# Designing a minibinder for a Paenibacillaceae transposase family protein

The target is a transposase family protein from Paenibacillaceae, possibly a single domain of it.

Target sequence: MDSLNLPKFNVLSIRENEFEFLIQVAPNSPPLSCPHCGCRANLYKHASREQICMDLPIRGKRVGLLIKRRRYRCRDCHRTFWEHLDHTLDEKRNCTKRLLSYIEKQSLTRTFVSLSEEVGLHEKTIRNIYRDYLNRLSSAQALPRGSLSAYRDRNSPR

Starting binder: DDDDDDDDDDPWARRDRLRRRFRAAQAAMTEIALEVWPGPDLDDPTEEMEDAVFAELEERLGDALAFYLEVGPVEAALSWLVDEVRDARAAQ

Predicted starting complex, target first:
């Protein structure tokens, strides 16, 4: 169903009940390079794991993505890594970036309880998204970021 | 454990099992963070403070932390924990 607008994913199945959709997806392309050594040709699927992530509601029903996230092994440096999905996902809240944006805008005029019921995230999460959004709006104009180093050091595979 | 049953073909059951396991990991992480997070200042933690919290999480949780971190970067997990500690302290 192309109307789901998930261009970086293949839709494997769509399930529906009275209150929710559950959409199984997998990324549609392998990683371009090893994040550790830059190898582009010797990346092999090592494992996979499912991840649950909320997305925008469809026709009043909550939408959960069940993502088949893949771990690759680089044969050049012998390290593994999970594929990056930050093109679509907000990793802090385990929701899509488009759902996050929707909540930010709606939280300015709607109650947290109402949004929580609509999207399927806890009210506390909605409140914290709102607070982060307000803080971002009240801060000085953000400059381009150049701080990736702490993430790479802590996320080296074992 | 009721999660040991073989229901891998039912995506609703897998979704529920994943949510339960993820939330259990979050609760355990939050409990430890409330115990060990230094001081009242949550807005600009130093790298030393973050390293100390992460080291305690790794020591005490092992496999549960590994499960949680497989789906996201450590920076996101620590940022999430700051929110949880802030919320829990405000409720006291």
């Amino acid at each position: 169903m192309d109307s789901l607008n998930l261009p970086k994913f293949n839709v494997l199945s769509i399930r529906e009940n009275e209150f929710e959709f559950l959409i199984q997806v997998a990324p549609n392309s392998p990683p371009l390079s090893c994040p550790h050594c830059g190898c582009r040709a010797n990346l092999y699927k090592h494992a996979s794991r499912e991840q649950i992530c909320m997305d925008l509601p469809i026709r009043g029903k909550r939408v959960g993505l069940l993502i088949k996230r893949r771990r690759y092994r680089c044969r050049d440096c012998h390290r593994t890594f999970w594929e990056h999905l930050d093109h679509t996902l907000d990793e802090k809240r385990n929701c899509t970036k488009r759902l996050l944006s929707y909540i930010e805008k709606q939280s300015l005029t709607r109650t947290f309880v109402s949004l929580s019921e609509e999207v399927g995230l806890h009210e506390k999460t909605i409140r914290n998204i709102y607070r982060d959004y307000l803080n971002r709006l009240s801060s000085a104009q953000a400059l381009p970021r150049g701080s990736l180093s702490a993430y790479r050091d802590r996320n080296s595979p074992r | 454990d009721d999660d040991d049953d073989d229901d891998d073909d039912d995506p609703w059951a897998r979704r529920d099992r994943l949510r339960r396991r993820f939330r259990a990991a979050q609760a355990a992480m939050t409990e430890i963070a409330l115990e060990v997070w230094p001081g009242p200042d949550l807005d600009d933690p130093t790298e030393e403070m973050e390293d100390a919290v992460f080291a305690e999480l790794e020591e005490r949780l092992g496999d549960a932390l590994a499960f949680y971190l497989e789906v996201g970067p450590v920076e996101a997990a620590l940022s999430w924990l700051v929110d949880e500690v802030r919320d829990a302290r405000a409720a006291q």

Every structure and every shift in binding described here is a computed prediction, not a measurement.

## Acidic residues on helices 3 and 4

Round 1 makes the substitution E70A in the binder's helix 3, where the glutamate forms a salt bridge with target R49 and rests against target W82. The change is predicted to be neutral, and the starting design remains the baseline. A70 loses R49 but still touches W82, and the binder shifts its pose. The salt bridge appears to be dispensable.

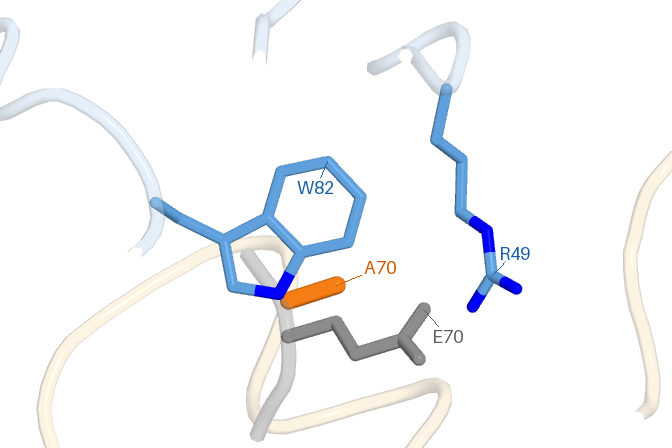
E70A beside target R49 and W82, with the old side chain in gray, the new one in orange and target residues in blue. These views use one predicted model apiece and draw its polar contacts as dashes; the text follows the consensus of the predictions, so the two can differ.

Round 2 tries E84Y on helix 4, replacing a glutamate that pairs with K124 on a target helix. The prediction is strongly deleterious, so the baseline stands. Y84 only grazes K124, and the binder moves. This charge pair seems to matter, and an uncharged ring is probably a poor stand-in.

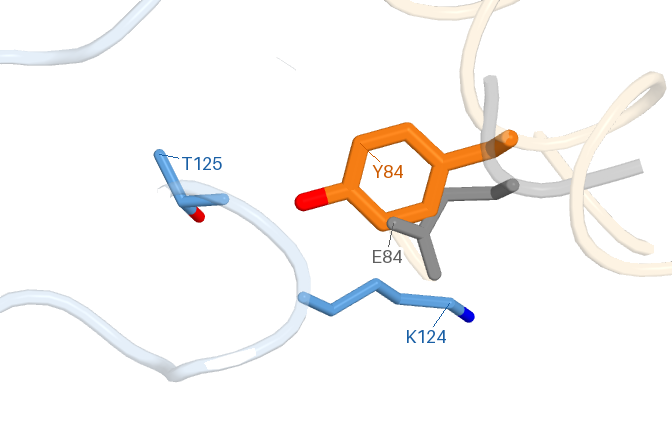
E84Y with target K124 and T125.

## Helix 1 and the target's strands

In round 3, P11Q replaces a helix 1 proline that lies against target R15. It is predicted to be deleterious and is dropped. Q11 hydrogen bonds to target S13 and Q24 and touches target L22, while binder D8 gains a salt bridge with target R15. These new contacts do not explain the loss, though proline's rigid ring may suit the start of a helix better.

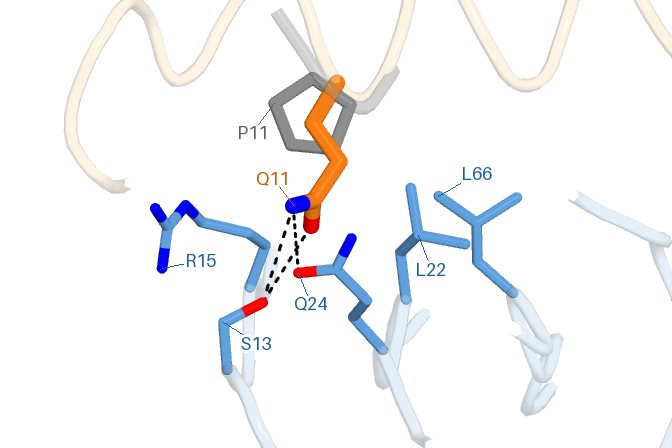
P11Q among target S13, R15, L22, Q24 and L66.

Round 4 combines L18F+F67Q. In the baseline, L18 leans on target E50, and F67, in helix 3, on target R49. Together they are predicted to be deleterious, and neither is kept. F18 meets target I52 instead, and Q67 finds no lasting partner. As the binder repositions, it loses the backbone hydrogen bond from its V71 to target R69, along with the contacts of its A76 with target E91 and its S79 with target K92. Either substitution could be responsible.

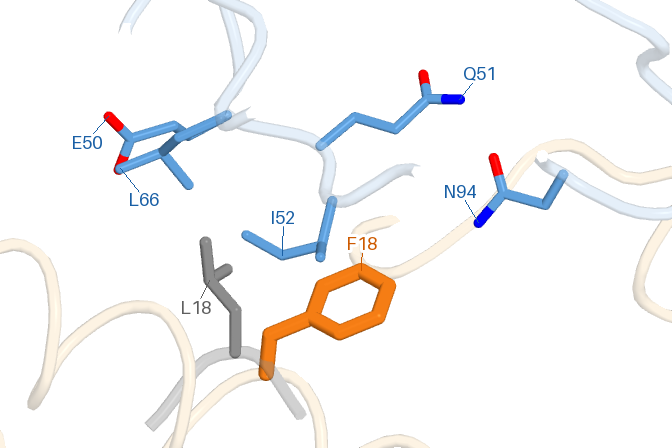
L18F near target E50, Q51, I52, L66 and N94.

Round 5 tests L18K+R19I, changing the same leucine and an arginine that only brushes target I52 and M54. This pair is predicted to be deleterious, leaving the baseline unchanged. K18 gains a salt bridge with target E50, and I19 stays at the fringe of I52. However, the pose shifts and the same contacts of binder V71, A76 and S79 disappear. A local gain may be costing more elsewhere, although neither round isolates position 18.

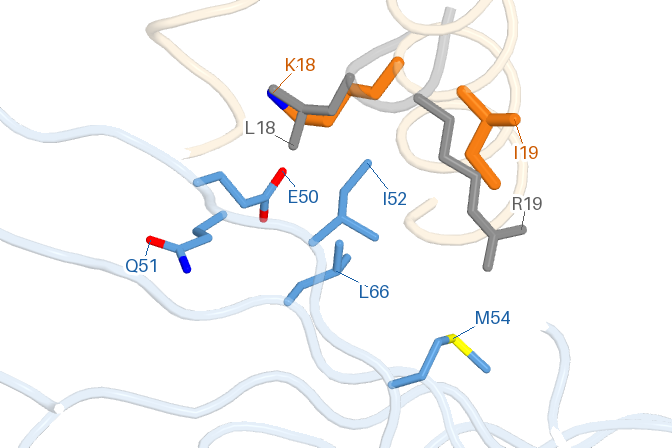
L18K+R19I with target E50, Q51, I52, M54 and L66.

Round 6 brings W12H+P73S. W12 spreads across target R15, E16, N17, E20 and L22, while P73, in the loop before helix 4, sits against target E91. The result is predicted to be strongly deleterious, and the pair is discarded. No reliable binding arrangement emerges. A smaller, more polar ring at 12 or a looser loop at 73 could each account for that.

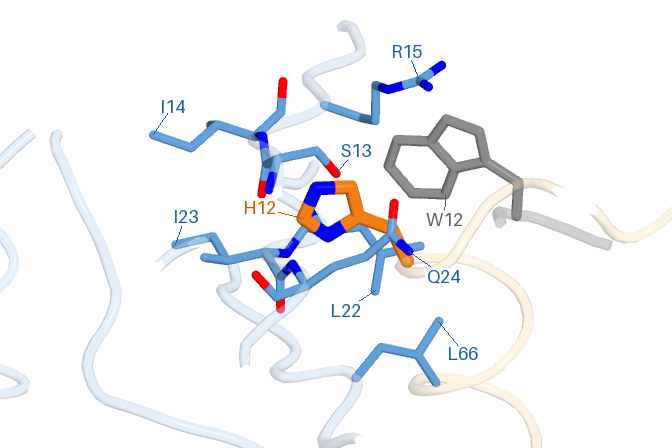
W12H, laid onto the baseline's pose, with target S13, I14, R15, L22, I23, Q24 and L66.

## The start of helix 4

Round 7 introduces E75Y, at a binder glutamate with no consistent target contact. Its predicted effect is strongly deleterious, so E75 stays. Y75 reaches target E91, but the pose changes and binder V71 loses its backbone hydrogen bond to target R69. The bulky ring may be nudging the binder out of place.

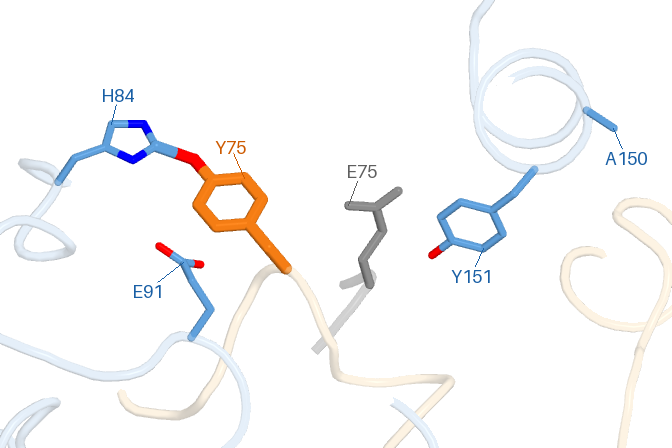
E75Y near target H84, E91, A150 and Y151.

Round 8 pairs E47A+E75L, on helices 2 and 4. Neither glutamate touches the target consistently. The combination is predicted to be strongly deleterious and is set aside. The complex has no dependable pose, and direct contacts offer no explanation. Both variants at 75 remove a negative charge near a helix's start, where it often aids stability, but E47A may also contribute here.

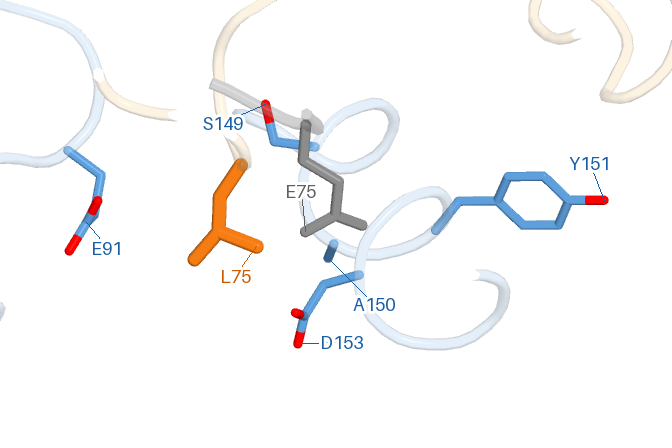
E75L with target E91, S149, A150, Y151 and D153.

## Along helix 1

Round 9 makes W12F+F22L, exchanging the tryptophan that covers the target patch around E16 and L22, and a phenylalanine that just skims target N94. The pair is predicted to be neutral, and the baseline is retained. F12 touches the same residues as the tryptophan, and binder L22 remains marginal at N94. A large, hydrophobic aromatic ring seems to be enough at position 12.

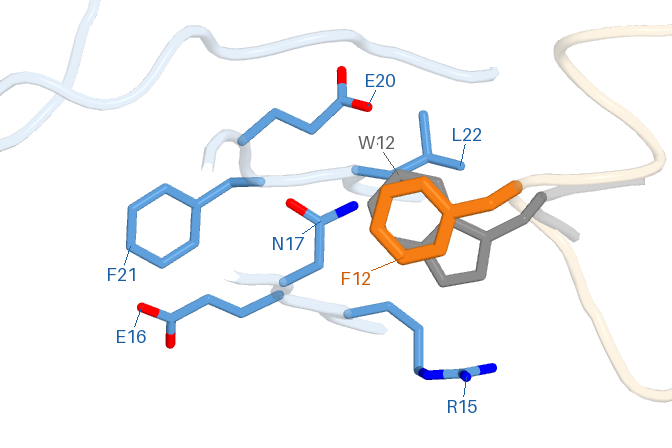
W12F against target R15, E16, N17, E20, F21 and L22.

In round 10 the substitutions are P11Q+R15K. The proline contacts target R15, while the binder's own R15 forms a salt bridge with target E20 and lies on target L22 and I52. This variant is predicted to be strongly deleterious and goes no further. The pose shifts, Q11 hydrogen bonds to target S13, and K15 keeps the arginine's partners. Since P11Q alone costs less, the lysine probably adds to the penalty, perhaps because it lacks arginine's broad, flat tip.

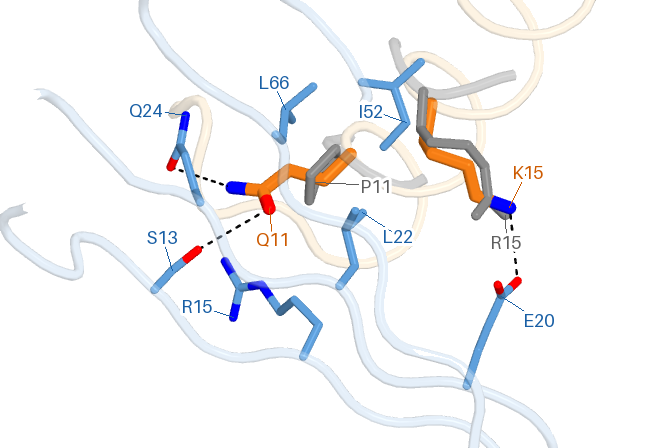
P11Q+R15K with target S13, R15, E20, L22, Q24, I52 and L66.

## Helix 3 and helix 1

Round 11 tests E70A+V71F. E70 contacts target R49 and W82, while V71 touches target Q51 and makes the backbone hydrogen bond to target R69. The pair is predicted to be beneficial and becomes the new baseline. In an adjusted pose, F71 keeps the valine's contacts, and A70 stays on W82 while adding its own backbone hydrogen bond to R69. E70A alone was neutral, so the gain likely depends on V71F, whose ring offers the target's strands more surface. Whether it needs the alanine beside it is untested.

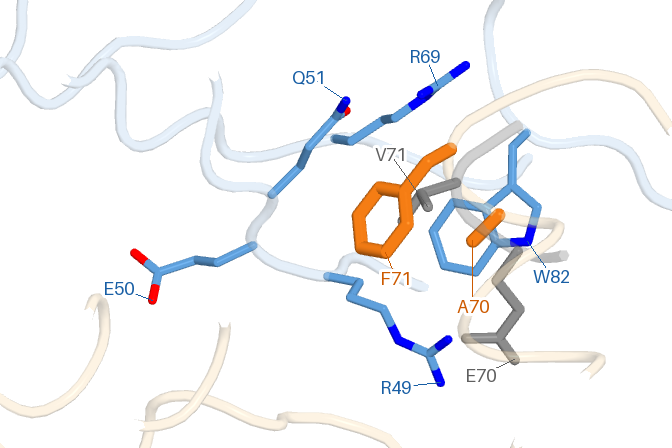
E70A+V71F with target R49, E50, Q51, R69 and W82.

Round 12 applies R19K+A70P to this baseline. R19 sits at the margin of target E20, I52 and M54, and A70 contacts target W82 and R69. Predicted to be deleterious, the pair is not carried forward. K19 settles on I52 and P70 still touches W82, but the pose shifts and the backbone bond from position 70 to R69 is gone. Proline restricts the backbone and has no amide hydrogen, making it a plausible cause, though R19K cannot be excluded.

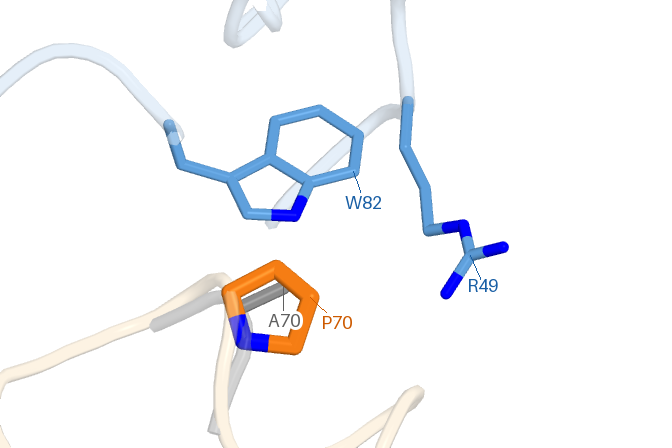
A70P beside target R49 and W82.

Round 13 tries P11R, where the proline now touches target R15 and Q24. The substitution is predicted to be strongly deleterious, and P11 is kept. No convincing pose is found. Repulsion from target R15 may contribute, but the uncharged glutamine also fared worse, suggesting that proline's compact, rigid shape matters.

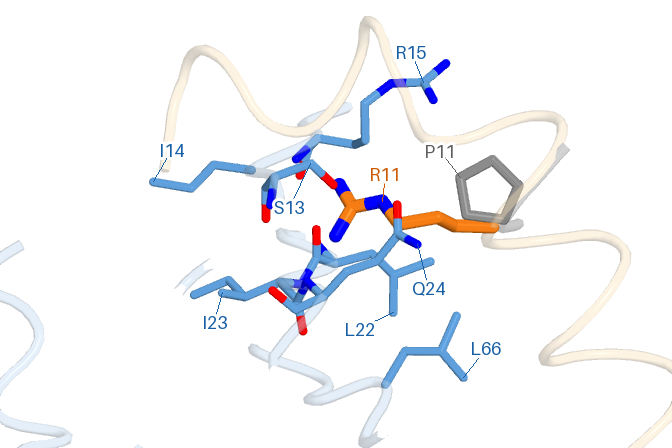
P11R, laid onto the baseline's pose, with target S13, I14, R15, L22, I23, Q24 and L66.

Round 14 enlarges the ring that rests on target R49, with F67W. The predicted effect is neutral, so the baseline keeps F67. In a shifted pose, W67 still lies on R49 and adds a backbone hydrogen bond to it, and binder F71 reaches R49 too. Either aromatic ring appears to serve against this arginine.

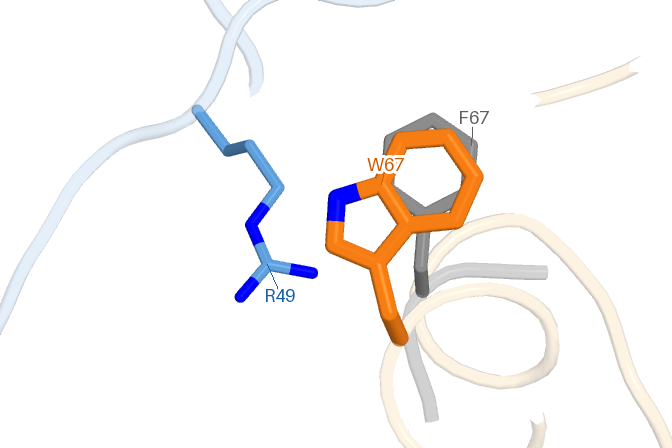
F67W against target R49.

## Helix 4 and the loop before it

Round 15 uses E84R to reverse the charge of the glutamate paired with target K124. The reversal is predicted to be deleterious and is not adopted. R84 makes only glancing contact with the lysine. Both replacements at this position give up the salt bridge, which points to a preference for an acid.

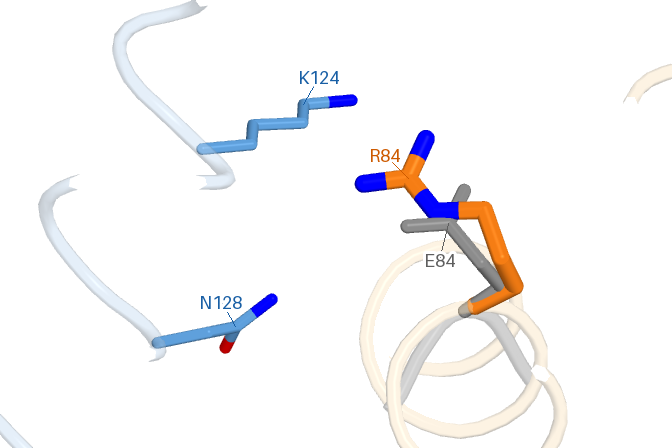
E84R with target K124 and N128.

In round 16, A76L enlarges an alanine tucked against target E91 and K92. This is predicted to be deleterious, and the alanine stays. L76 touches the same residues, while the distant binder P11 loses contact with target Q24. The contacts give no clear reason, but there may be little room against this target loop.

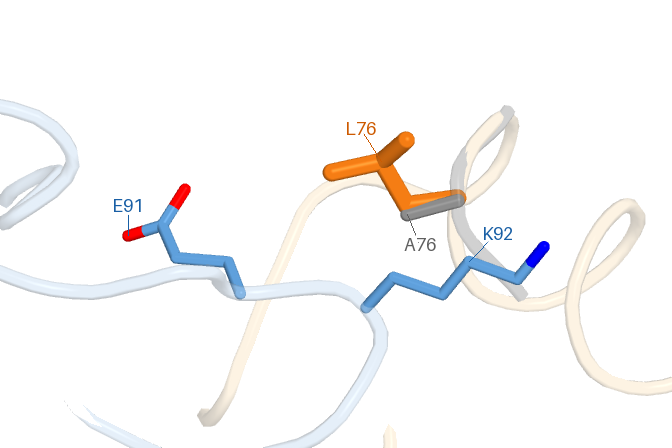
A76L against target E91 and K92.

Round 17 makes G72H, at a loop glycine that scarcely reaches target R69 and E91. It is predicted to be beneficial and joins the baseline. H72 hydrogen bonds to the backbone of target E91 and to target N94, and lies against target R93. The pose adjusts, bringing binder F71 against target R49, E50 and the side of R69. Histidine probably suits this polar loop because its ring can both stack and hydrogen bond.

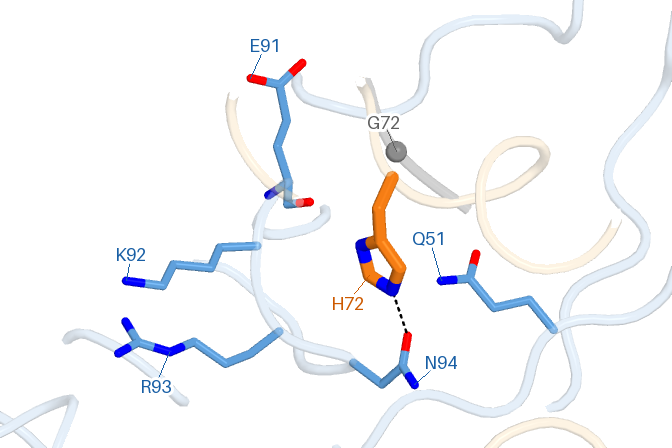
G72H with target Q51, E91, K92, R93 and N94.

## The complex as a whole

The best design carries E70A+V71F+G72H. It is predicted to bind far better than the starting binder, and its interface is modelled with confidence.

Final binder: DDDDDDDDDDPWARRDRLRRRFRAAQAAMTEIALEVWPGPDLDDPTEEMEDAVFAELEERLGDALAFYLAFHPVEAALSWLVDEVRDARAAQ

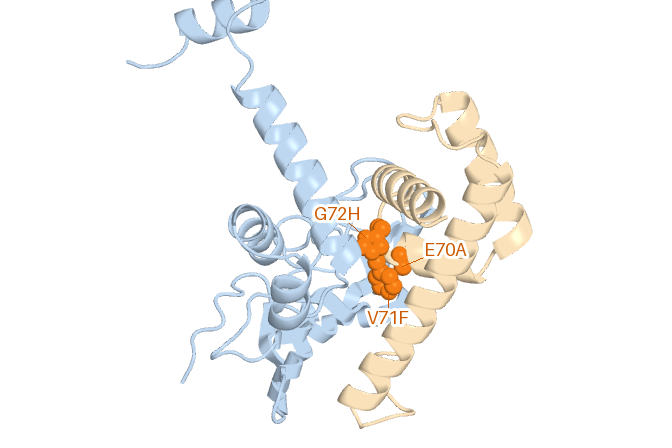
The final complex, with the target in pale blue, the binder in pale orange and the side chains that differ from the start as orange spheres.

## What this target wants from a binder

On helix 1, the predictions favor proline at 11, tryptophan or phenylalanine at 12, and arginine at 15, covering the target's strands around E20 and L22. L18 is worth keeping against target E50, though it was only changed in pairs.

In helix 3 and the following loop, they favor an aromatic ring at 67 against target R49, alanine at 70 with phenylalanine at 71 beside target R69, and histidine at 72 reaching the target loop from E91 to N94. On helix 4, they favor a small residue at 76 and glutamate at 84 for target K124. Binder D83 and D87 also form modelled salt bridges, with target K92, R93 and R127, but were never varied.

The predictions argue against replacing P11 or E84, adding bulk at 76, or putting a large uncharged residue at 75, even though E75 has no lasting target partner. More tentatively, they disfavor proline at 70 and substitutions that disturb the backbone hydrogen bonding to target R69.